Mutational analysis of a minibinder against a four helix bundle protein

The site on this four helix bundle protein posed a mixed chemical problem: a binder had to cover aromatic and aliphatic side chains while accommodating nearby charges and exposed backbone. All structures and binding effects described here were predicted computationally rather than measured.

Target sequence: MKNDNVVQIKSYAFAVRIIKVFKFLSEQKKEFILSKQLLRCGTSIGVNIEKAIGGQSGKDFFAKLTISYKEARETHYWIRLLKDTNYLSVDEADSLLKDVEELL

Starting 65-residue minibinder: SPLEKLKKYAKKLKKIIDEIDEIDKSDSSSRQKLQNEFLKTFRKMRKFAKDNGLEDAFEEFIGQI

Co-folded model of the target and the binder:
Amino acid sequence: MKNDNVVQIKSYAFAVRIIKVFKFLSEQKKEFILSKQLLRCGTSIGVNIEKAIGGQSGKDFFAKLTISYKEARETHYWIRLLKDTNYLSVDEADSLLKDVEELL
Amino acid sequence: SPLEKLKKYAKKLKKIIDEIDEIDKSDSSSRQKLQNEFLKTFRKMRKFAKDNGLEDAFEEFIGQI
Repeated sequence: MKNDNVVQIKSYAFAVRIIKVFKFLSEQKKEFILSKQLLRCGTSIGVNIEKAIGGQSGKDFFAKLTISYKEARETHYWIRLLKDTNYLSVDEADSLLKDVEELL
Repeated sequence: SPLEKLKKYAKKLKKIIDEIDEIDKSDSSSRQKLQNEFLKTFRKMRKFAKDNGLEDAFEEFIGQI
């Protein structure tokens, strides 16, 4: 119930959004390879935040946050590629980039 | 210098990690407080690195914690 979970809330919302983007890319654009990579790394951001917060040790907390940070950087890369190859509109891609940049 | 300030952020992050390991494991309130301080400091460090073109140094310092 503490407000310490802002990053949990934001990362979960982002994961939901990534799933919708995956559905769009796979169903409407027939893109099945990069969209799966985006799905995997984009949803892993929140999974690793959950693992970090649920741990008791400082080292485990940091290790999981580091994994989450790296997944966010990979997600940022895939979104930029999808934008530059016209699979995502500029507006959709820029909105997603803003969201991932706010996570970490 | 900007590089020295970035290094100070990394030292603060390591100190917070060590503090989490030092508190009583049953003291979930103190652990949560330290986790929040870590997240706040991490975001400040990342923003500072980006604003000063120090992203490579940021990655190096984070990897050394």

Each design added mutations to the incumbent, the best binder up to that point.

Design 1. Q32R/F38E replaced binder Gln32, which hydrogen-bonded to target Asp4, and Phe38, which lay against target Phe61, Phe62 and Leu65. Benchmarked against the start, the variant ranked higher for predicted binding and became the incumbent. Arg32 touched target Met1, Glu38 kept both phenylalanine contacts, and binder Gln35, Leu39 and Phe42 gained contacts. The interface may have settled more closely, but neither mutation could be credited alone.

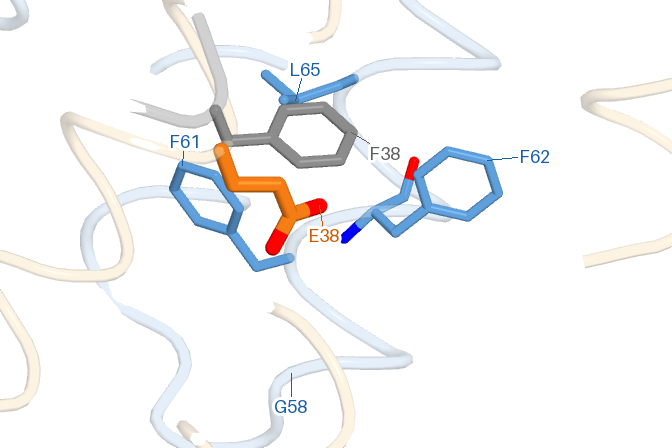
F38E, with the old side chain gray, the new one orange, and target Gly58, Phe61, Phe62 and Leu65 blue. In every panel, a dashed line is a polar contact in that particular model; the text goes by what most predictions agree on, which may be fewer bonds.

Design 2. L13Y changed a helix 1 leucine that grazed target Phe62. The variant was predicted to be far less able to bind. No reliable pose emerged, so any difficulty accommodating the larger, more polar ring remained conjecture.

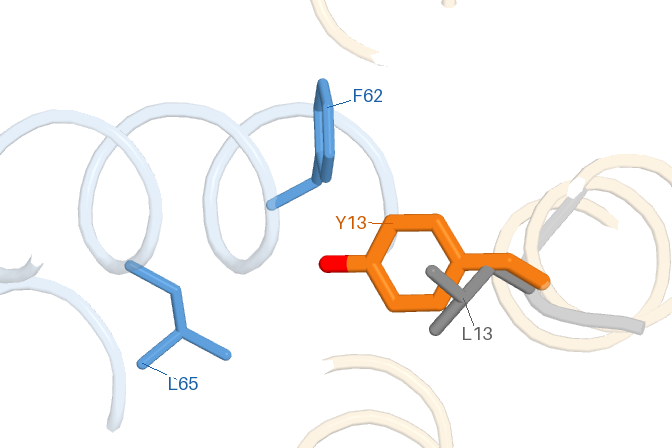
L13Y beside target Phe62 and Leu65.

Design 3. R46Y replaced a helix 2 arginine that contacted target Tyr69 and Leu104 and hydrogen-bonded to the latter's backbone. The modelled interface was plausibly more stable, and the mutation was kept. Tyr46 retained both packing partners without the hydrogen bond, while binder Phe42 reached target Thr66. Aromatic packing may have suited this particular background.

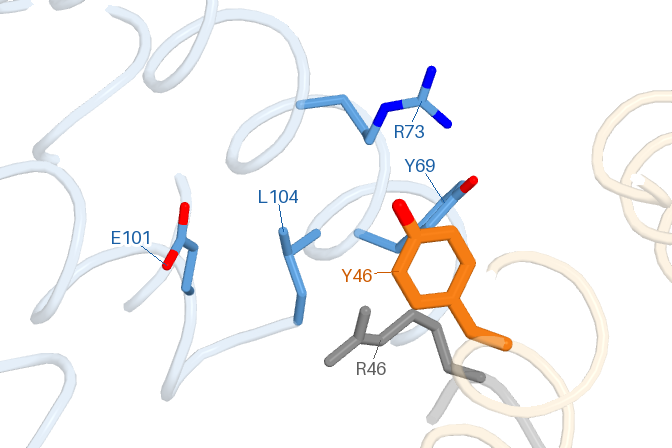
R46Y among target Tyr69, Arg73, Glu101 and Leu104.

Design 4. D21I/S29F altered binder Asp21, hydrogen-bonded to the backbone of target Gly58, and Ser29, which had no consistent partner. Grafting the pair onto the incumbent greatly loosened its predicted grip. Ile21 touched target Lys59, Phe29 remained unengaged, and contacts along helix 2 disappeared. Isoleucine's side chain cannot accept a hydrogen bond, which possibly contributed.

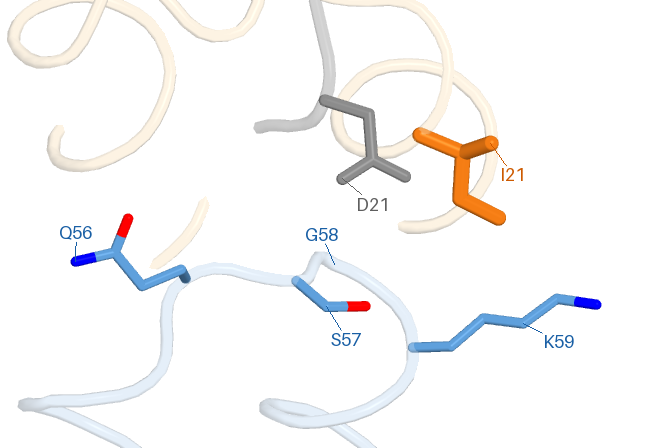
D21I near target Gln56, Ser57, Gly58 and Lys59.

Design 5. S29G/R32K changed the binder's unengaged Ser29 and its Arg32, by then salt-bridged to target Asp4 and also contacting target Gln8 and Ile53. Per the model, recognition probably remained intact, and the incumbent stayed. Neither new residue held a lasting contact, suggesting that the arginine's interactions were dispensable.

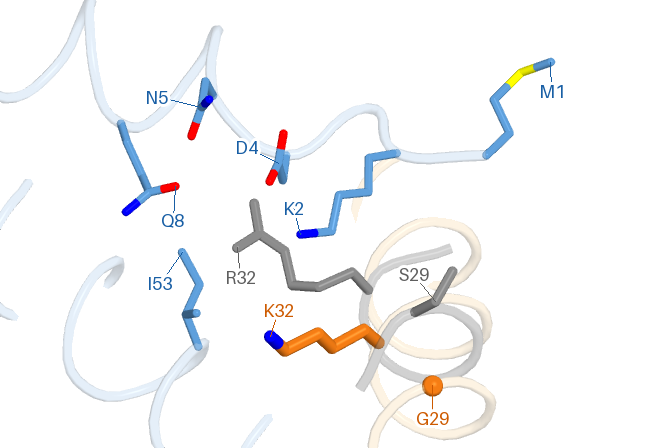
S29G/R32K with target Asp4, Gln8 and Ile53.

Design 6. Q35I/E38F replaced helix 2 residues Gln35, resting on target Phe61, and Glu38, resting on target Phe61 and Phe62. The variant ranked far below the incumbent for predicted binding. Both positions kept their partners and Phe38 regained target Leu65, but binder Leu39 and Phe42 lost contacts. The added hydrophobic bulk may have disturbed neighbouring packing.

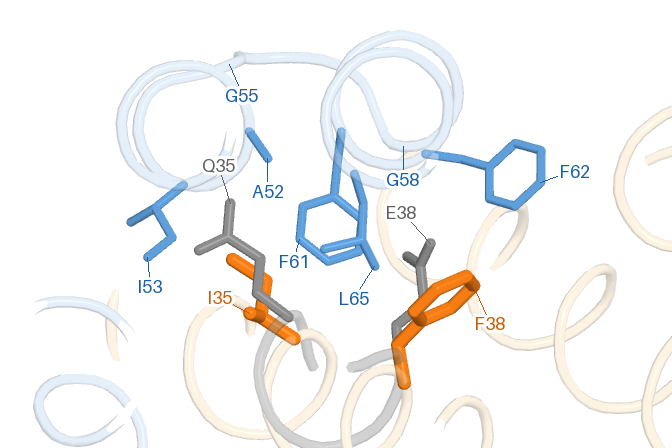
Q35I/E38F facing target Phe61, Phe62 and Leu65.

Design 7. F42Y/I62S changed binder Phe42, which met target Phe62, Thr66 and Tyr69, and helix 3 residue Ile62, which met target Phe62. The variant was expected to be less able to bind. Tyr42 kept the same partners, but Ser62 made only marginal contact and binder Glu59 lost its hydrogen bond to target Tyr69. Poorer nonpolar coverage was a possible cause.

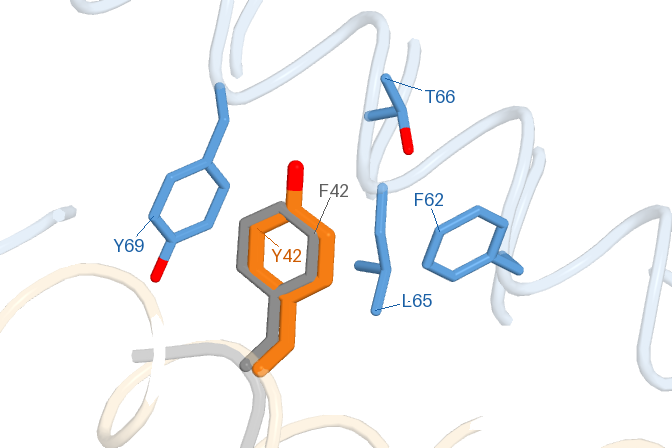
F42Y against target Phe62, Leu65, Thr66 and Tyr69.

Design 8. I17L altered a helix 1 isoleucine lying against target Gly58, Lys59 and Phe62. The computed interface was plausibly more stable, and this design became the incumbent. Leu17 kept target Gly58 and Phe62, while binder Leu13, Leu39 and Phe42 gained hydrophobic contacts and some others lapsed. Moving the side-chain branch away from the backbone perhaps improved the fit.

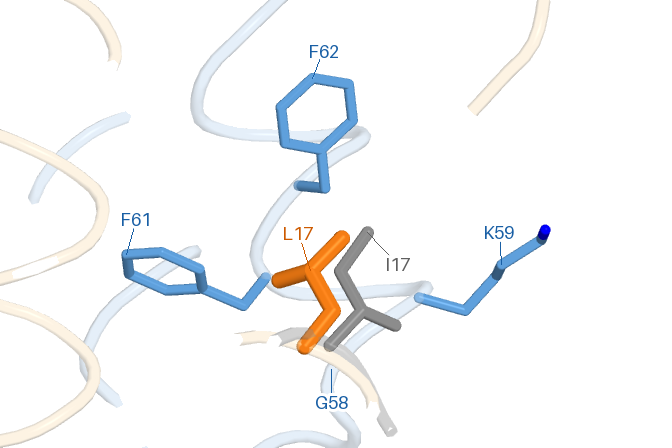
I17L beside target Gly58, Lys59, Phe61 and Phe62.

Design 9. R43M replaced a helix 2 arginine that hydrogen-bonded to the backbone of target Glu102 and Leu104. Adding it to the incumbent sharply weakened the modelled grip. Met43 only brushed the end of the target chain, probably because methionine offers length without a hydrogen-bond donor.

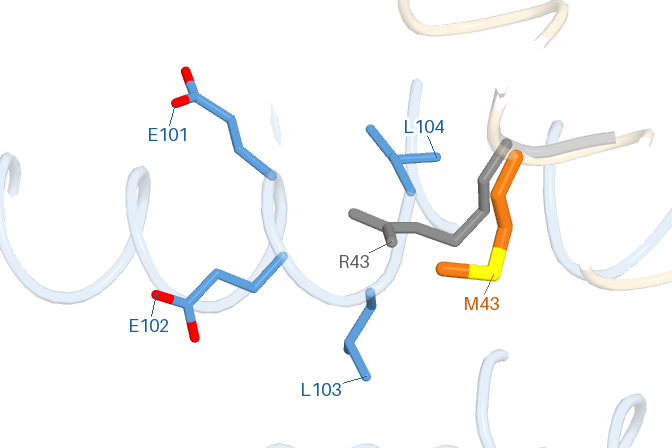
R43M near target Glu101, Glu102, Leu103 and Leu104.

Design 10. I20E/R32Y changed binder Ile20, which covered target Gly58, and Arg32, which engaged target Asp4, Gln8 and Ile53. Per the model, recognition was probably severely impaired. The binder could not be placed with confidence, so contacts offered no explanation, although burying a carboxylate against the glycine could be costly.

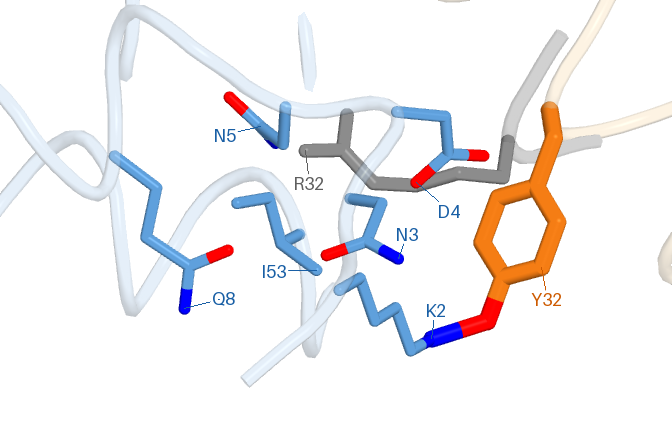
R32Y with target Asp4, Gln8 and Ile53.

Design 11. Q35M/I62V altered binder Gln35, on target Phe61, and Ile62, on target Phe62 and Tyr69. Against the incumbent, the variant ranked much lower for computed binding. Met35 added target Ile53, whereas Val62 lost target Tyr69 and binder Leu39 left target Phe61. Either the missing amide or the shorter helix 3 side chain could have been responsible.

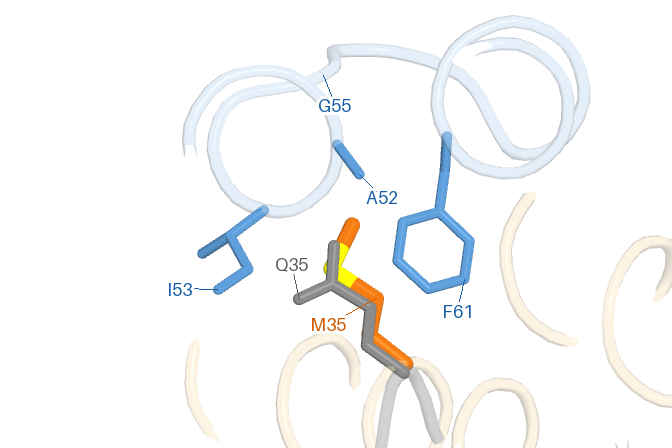
Q35M among target Ala52, Ile53, Gly55 and Phe61.

Design 12. R31Y replaced a helix 2 arginine that skimmed target loop residues Gly55 and Gln56. It was predicted to leave the binder much less able to bind. Tyr31 hydrogen-bonded to the target Gly55 backbone, but binder Leu39 and Phe42 lost target Phe61 and Leu65, respectively. The peripheral bond apparently came at the expense of central packing.

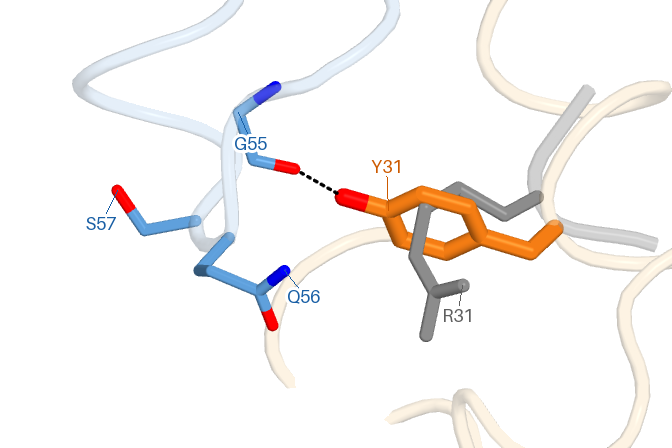
R31Y beside target Gly55, Gln56 and Ser57.

Design 13. F42Q/R43M changed binder Phe42, seated on target Phe62, Leu65 and Tyr69, and Arg43, bonded to the backbone of target Glu102 and Leu104. The predicted interface was plausibly far less stable. No dependable pose was obtained. R43M had already been damaging alone, so the cost of removing the ring was unresolved.

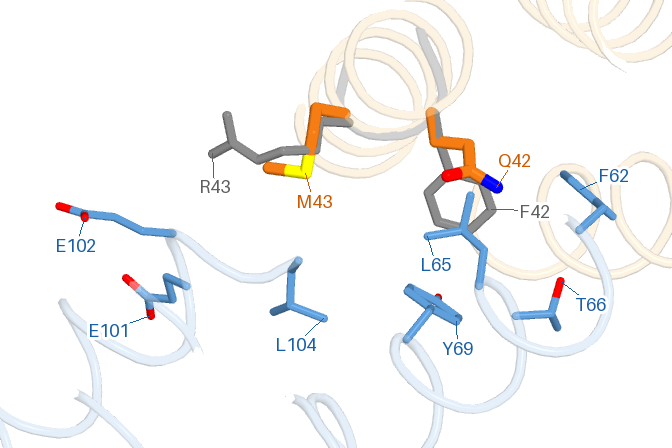
F42Q/R43M laid onto the earlier design's pose, with target Phe62, Leu65, Tyr69, Glu102 and Leu104.

Design 14. L17V/R43H replaced binder Leu17, against target Gly58 and Phe62, and Arg43, with its bonds to the target backbone. Grafting these onto the incumbent loosened its predicted grip. Val17 added target Lys59 and His43 bonded only to target Leu104, while binder Leu13 and Phe42 lost contacts gained with I17L. Valine branches like isoleucine and may have reversed that adjustment.

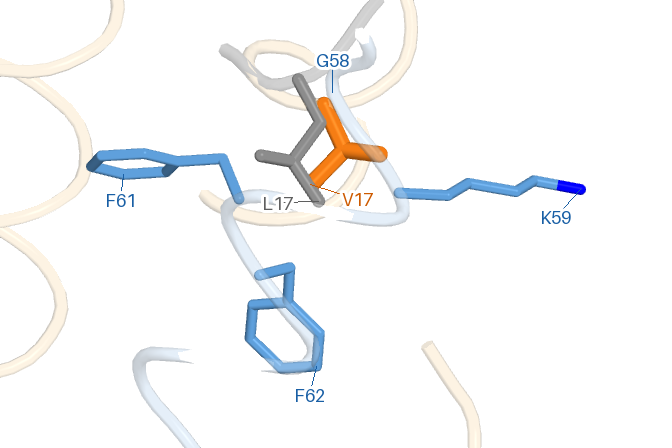
L17V near target Gly58, Lys59, Phe61 and Phe62.

Design 15. Q35N/I65K altered binder Gln35, on target Phe61, and terminal Ile65, which touched target Phe62 and bonded through its backbone to target Lys59. The model indicated that recognition probably suffered greatly. Asn35 kept its partner, but Lys65 disengaged and binder Leu39 lost target Phe61. Reduced coverage of the target phenylalanines was a plausible explanation.

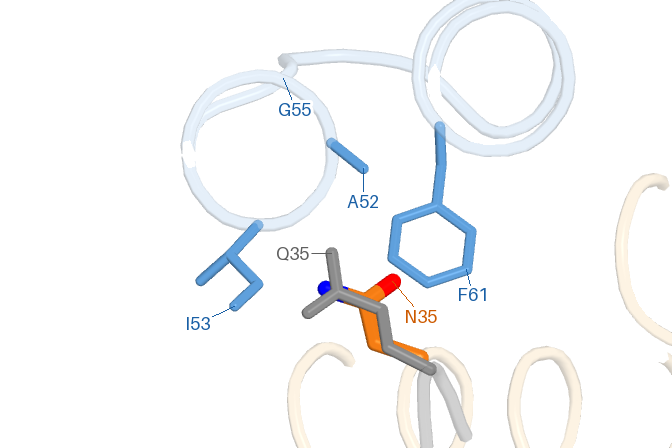
Q35N with target Ala52, Ile53, Gly55 and Phe61.

Design 16. R43H/F61L changed binder Arg43, bonded to target Glu102 and Leu104, and the binder's own Phe61, a helix 3 residue without persistent target contact. The variant ranked about equally with the incumbent for predicted binding and was not adopted. His43 touched target Glu102 and kept the Leu104 backbone bond, Leu61 remained unengaged, and binder Lys50 formed a salt bridge with target Glu101. Histidine's hydrogen bonding may explain why it was tolerated where methionine was not.

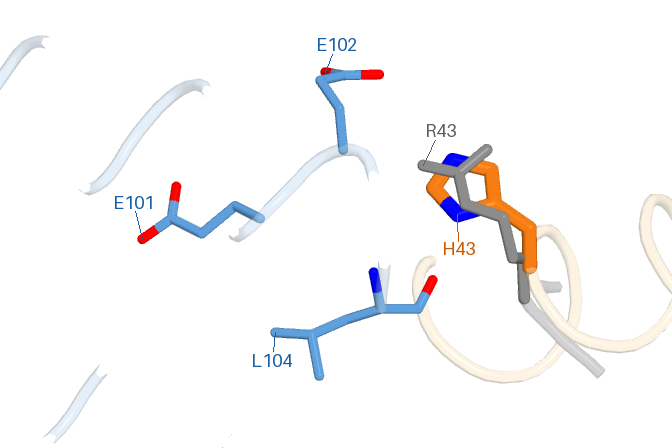
R43H beside target Glu101, Glu102 and Leu104.

Design 17. L39F/R43H replaced helix 2 residue Leu39, lying on target Phe61 and Leu65, and Arg43, bonded to the target's terminal backbone. The variant was predicted to be better able to bind, and both mutations were kept. Phe39 spanned target Val7, Ile49, Ile53, Phe61 and Leu65, while His43 retained the bond to target Leu104. Fuller hydrophobic packing seemed a likely reason, although neither mutation was tested alone.

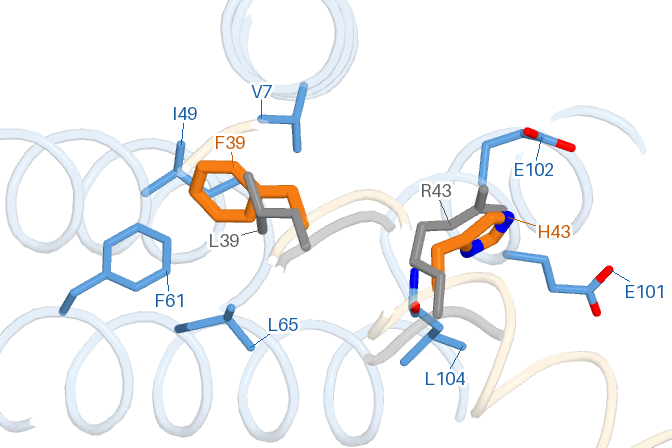
L39F/R43H with target Val7, Ile49, Phe61, Leu65, Glu102 and Leu104.

Design 18. Y46R reverted the binder tyrosine resting on target Tyr69 and Leu104. The modelled interface was plausibly as stable as before, and the incumbent stayed. Arg46 kept target Leu104 and exchanged target Tyr69 for a salt bridge to target Glu101. That bridge, absent when Arg46 was first replaced, may have offset the lost packing.

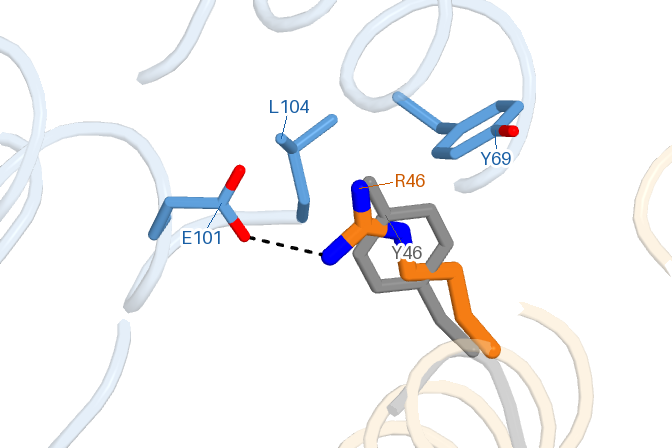
Y46R among target Tyr69, Glu101 and Leu104.

The best binder was design 17, carrying I17L/Q32R/F38E/L39F/R43H/R46Y. It ranked far above the start for predicted binding, with a confidently modelled interface.

Final sequence: SPLEKLKKYAKKLKKILDEIDEIDKSDSSSRRKLQNEEFKTFHKMYKFAKDNGLEDAFEEFIGQI

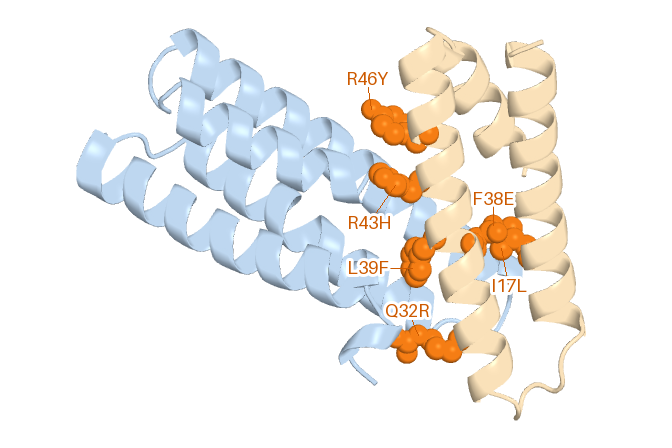
The final complex, with the target pale blue, the binder pale orange, and side chains that differ from the start as orange spheres.

Overall, the predictions favored a hydrophobic centre, with binder Phe39 and Phe42 covering the target surface around Phe61, Phe62, Leu65 and Tyr69. Leucine was preferred at binder position 17, and Ile20, Phe58, Ile62 and Ile65 completed the nonpolar face. Around it, the favored binder placed Asp21, Gln35, Asn36 and a hydrogen-bond donor at 43 (histidine or arginine) against target backbone, while Lys50 and Glu59 paired with target Glu101 and Arg73. Binder position 38 accommodated glutamate, and 46 ultimately accepted tyrosine or arginine.

The predictions disfavored tyrosine at binder positions 13 and 31 and methionine at 43. Less conclusively, because the mutations came in pairs, they also argued against replacing Asp21, Gln35 or Phe42, and against making the isoleucines at 20, 62 and 65 smaller or polar.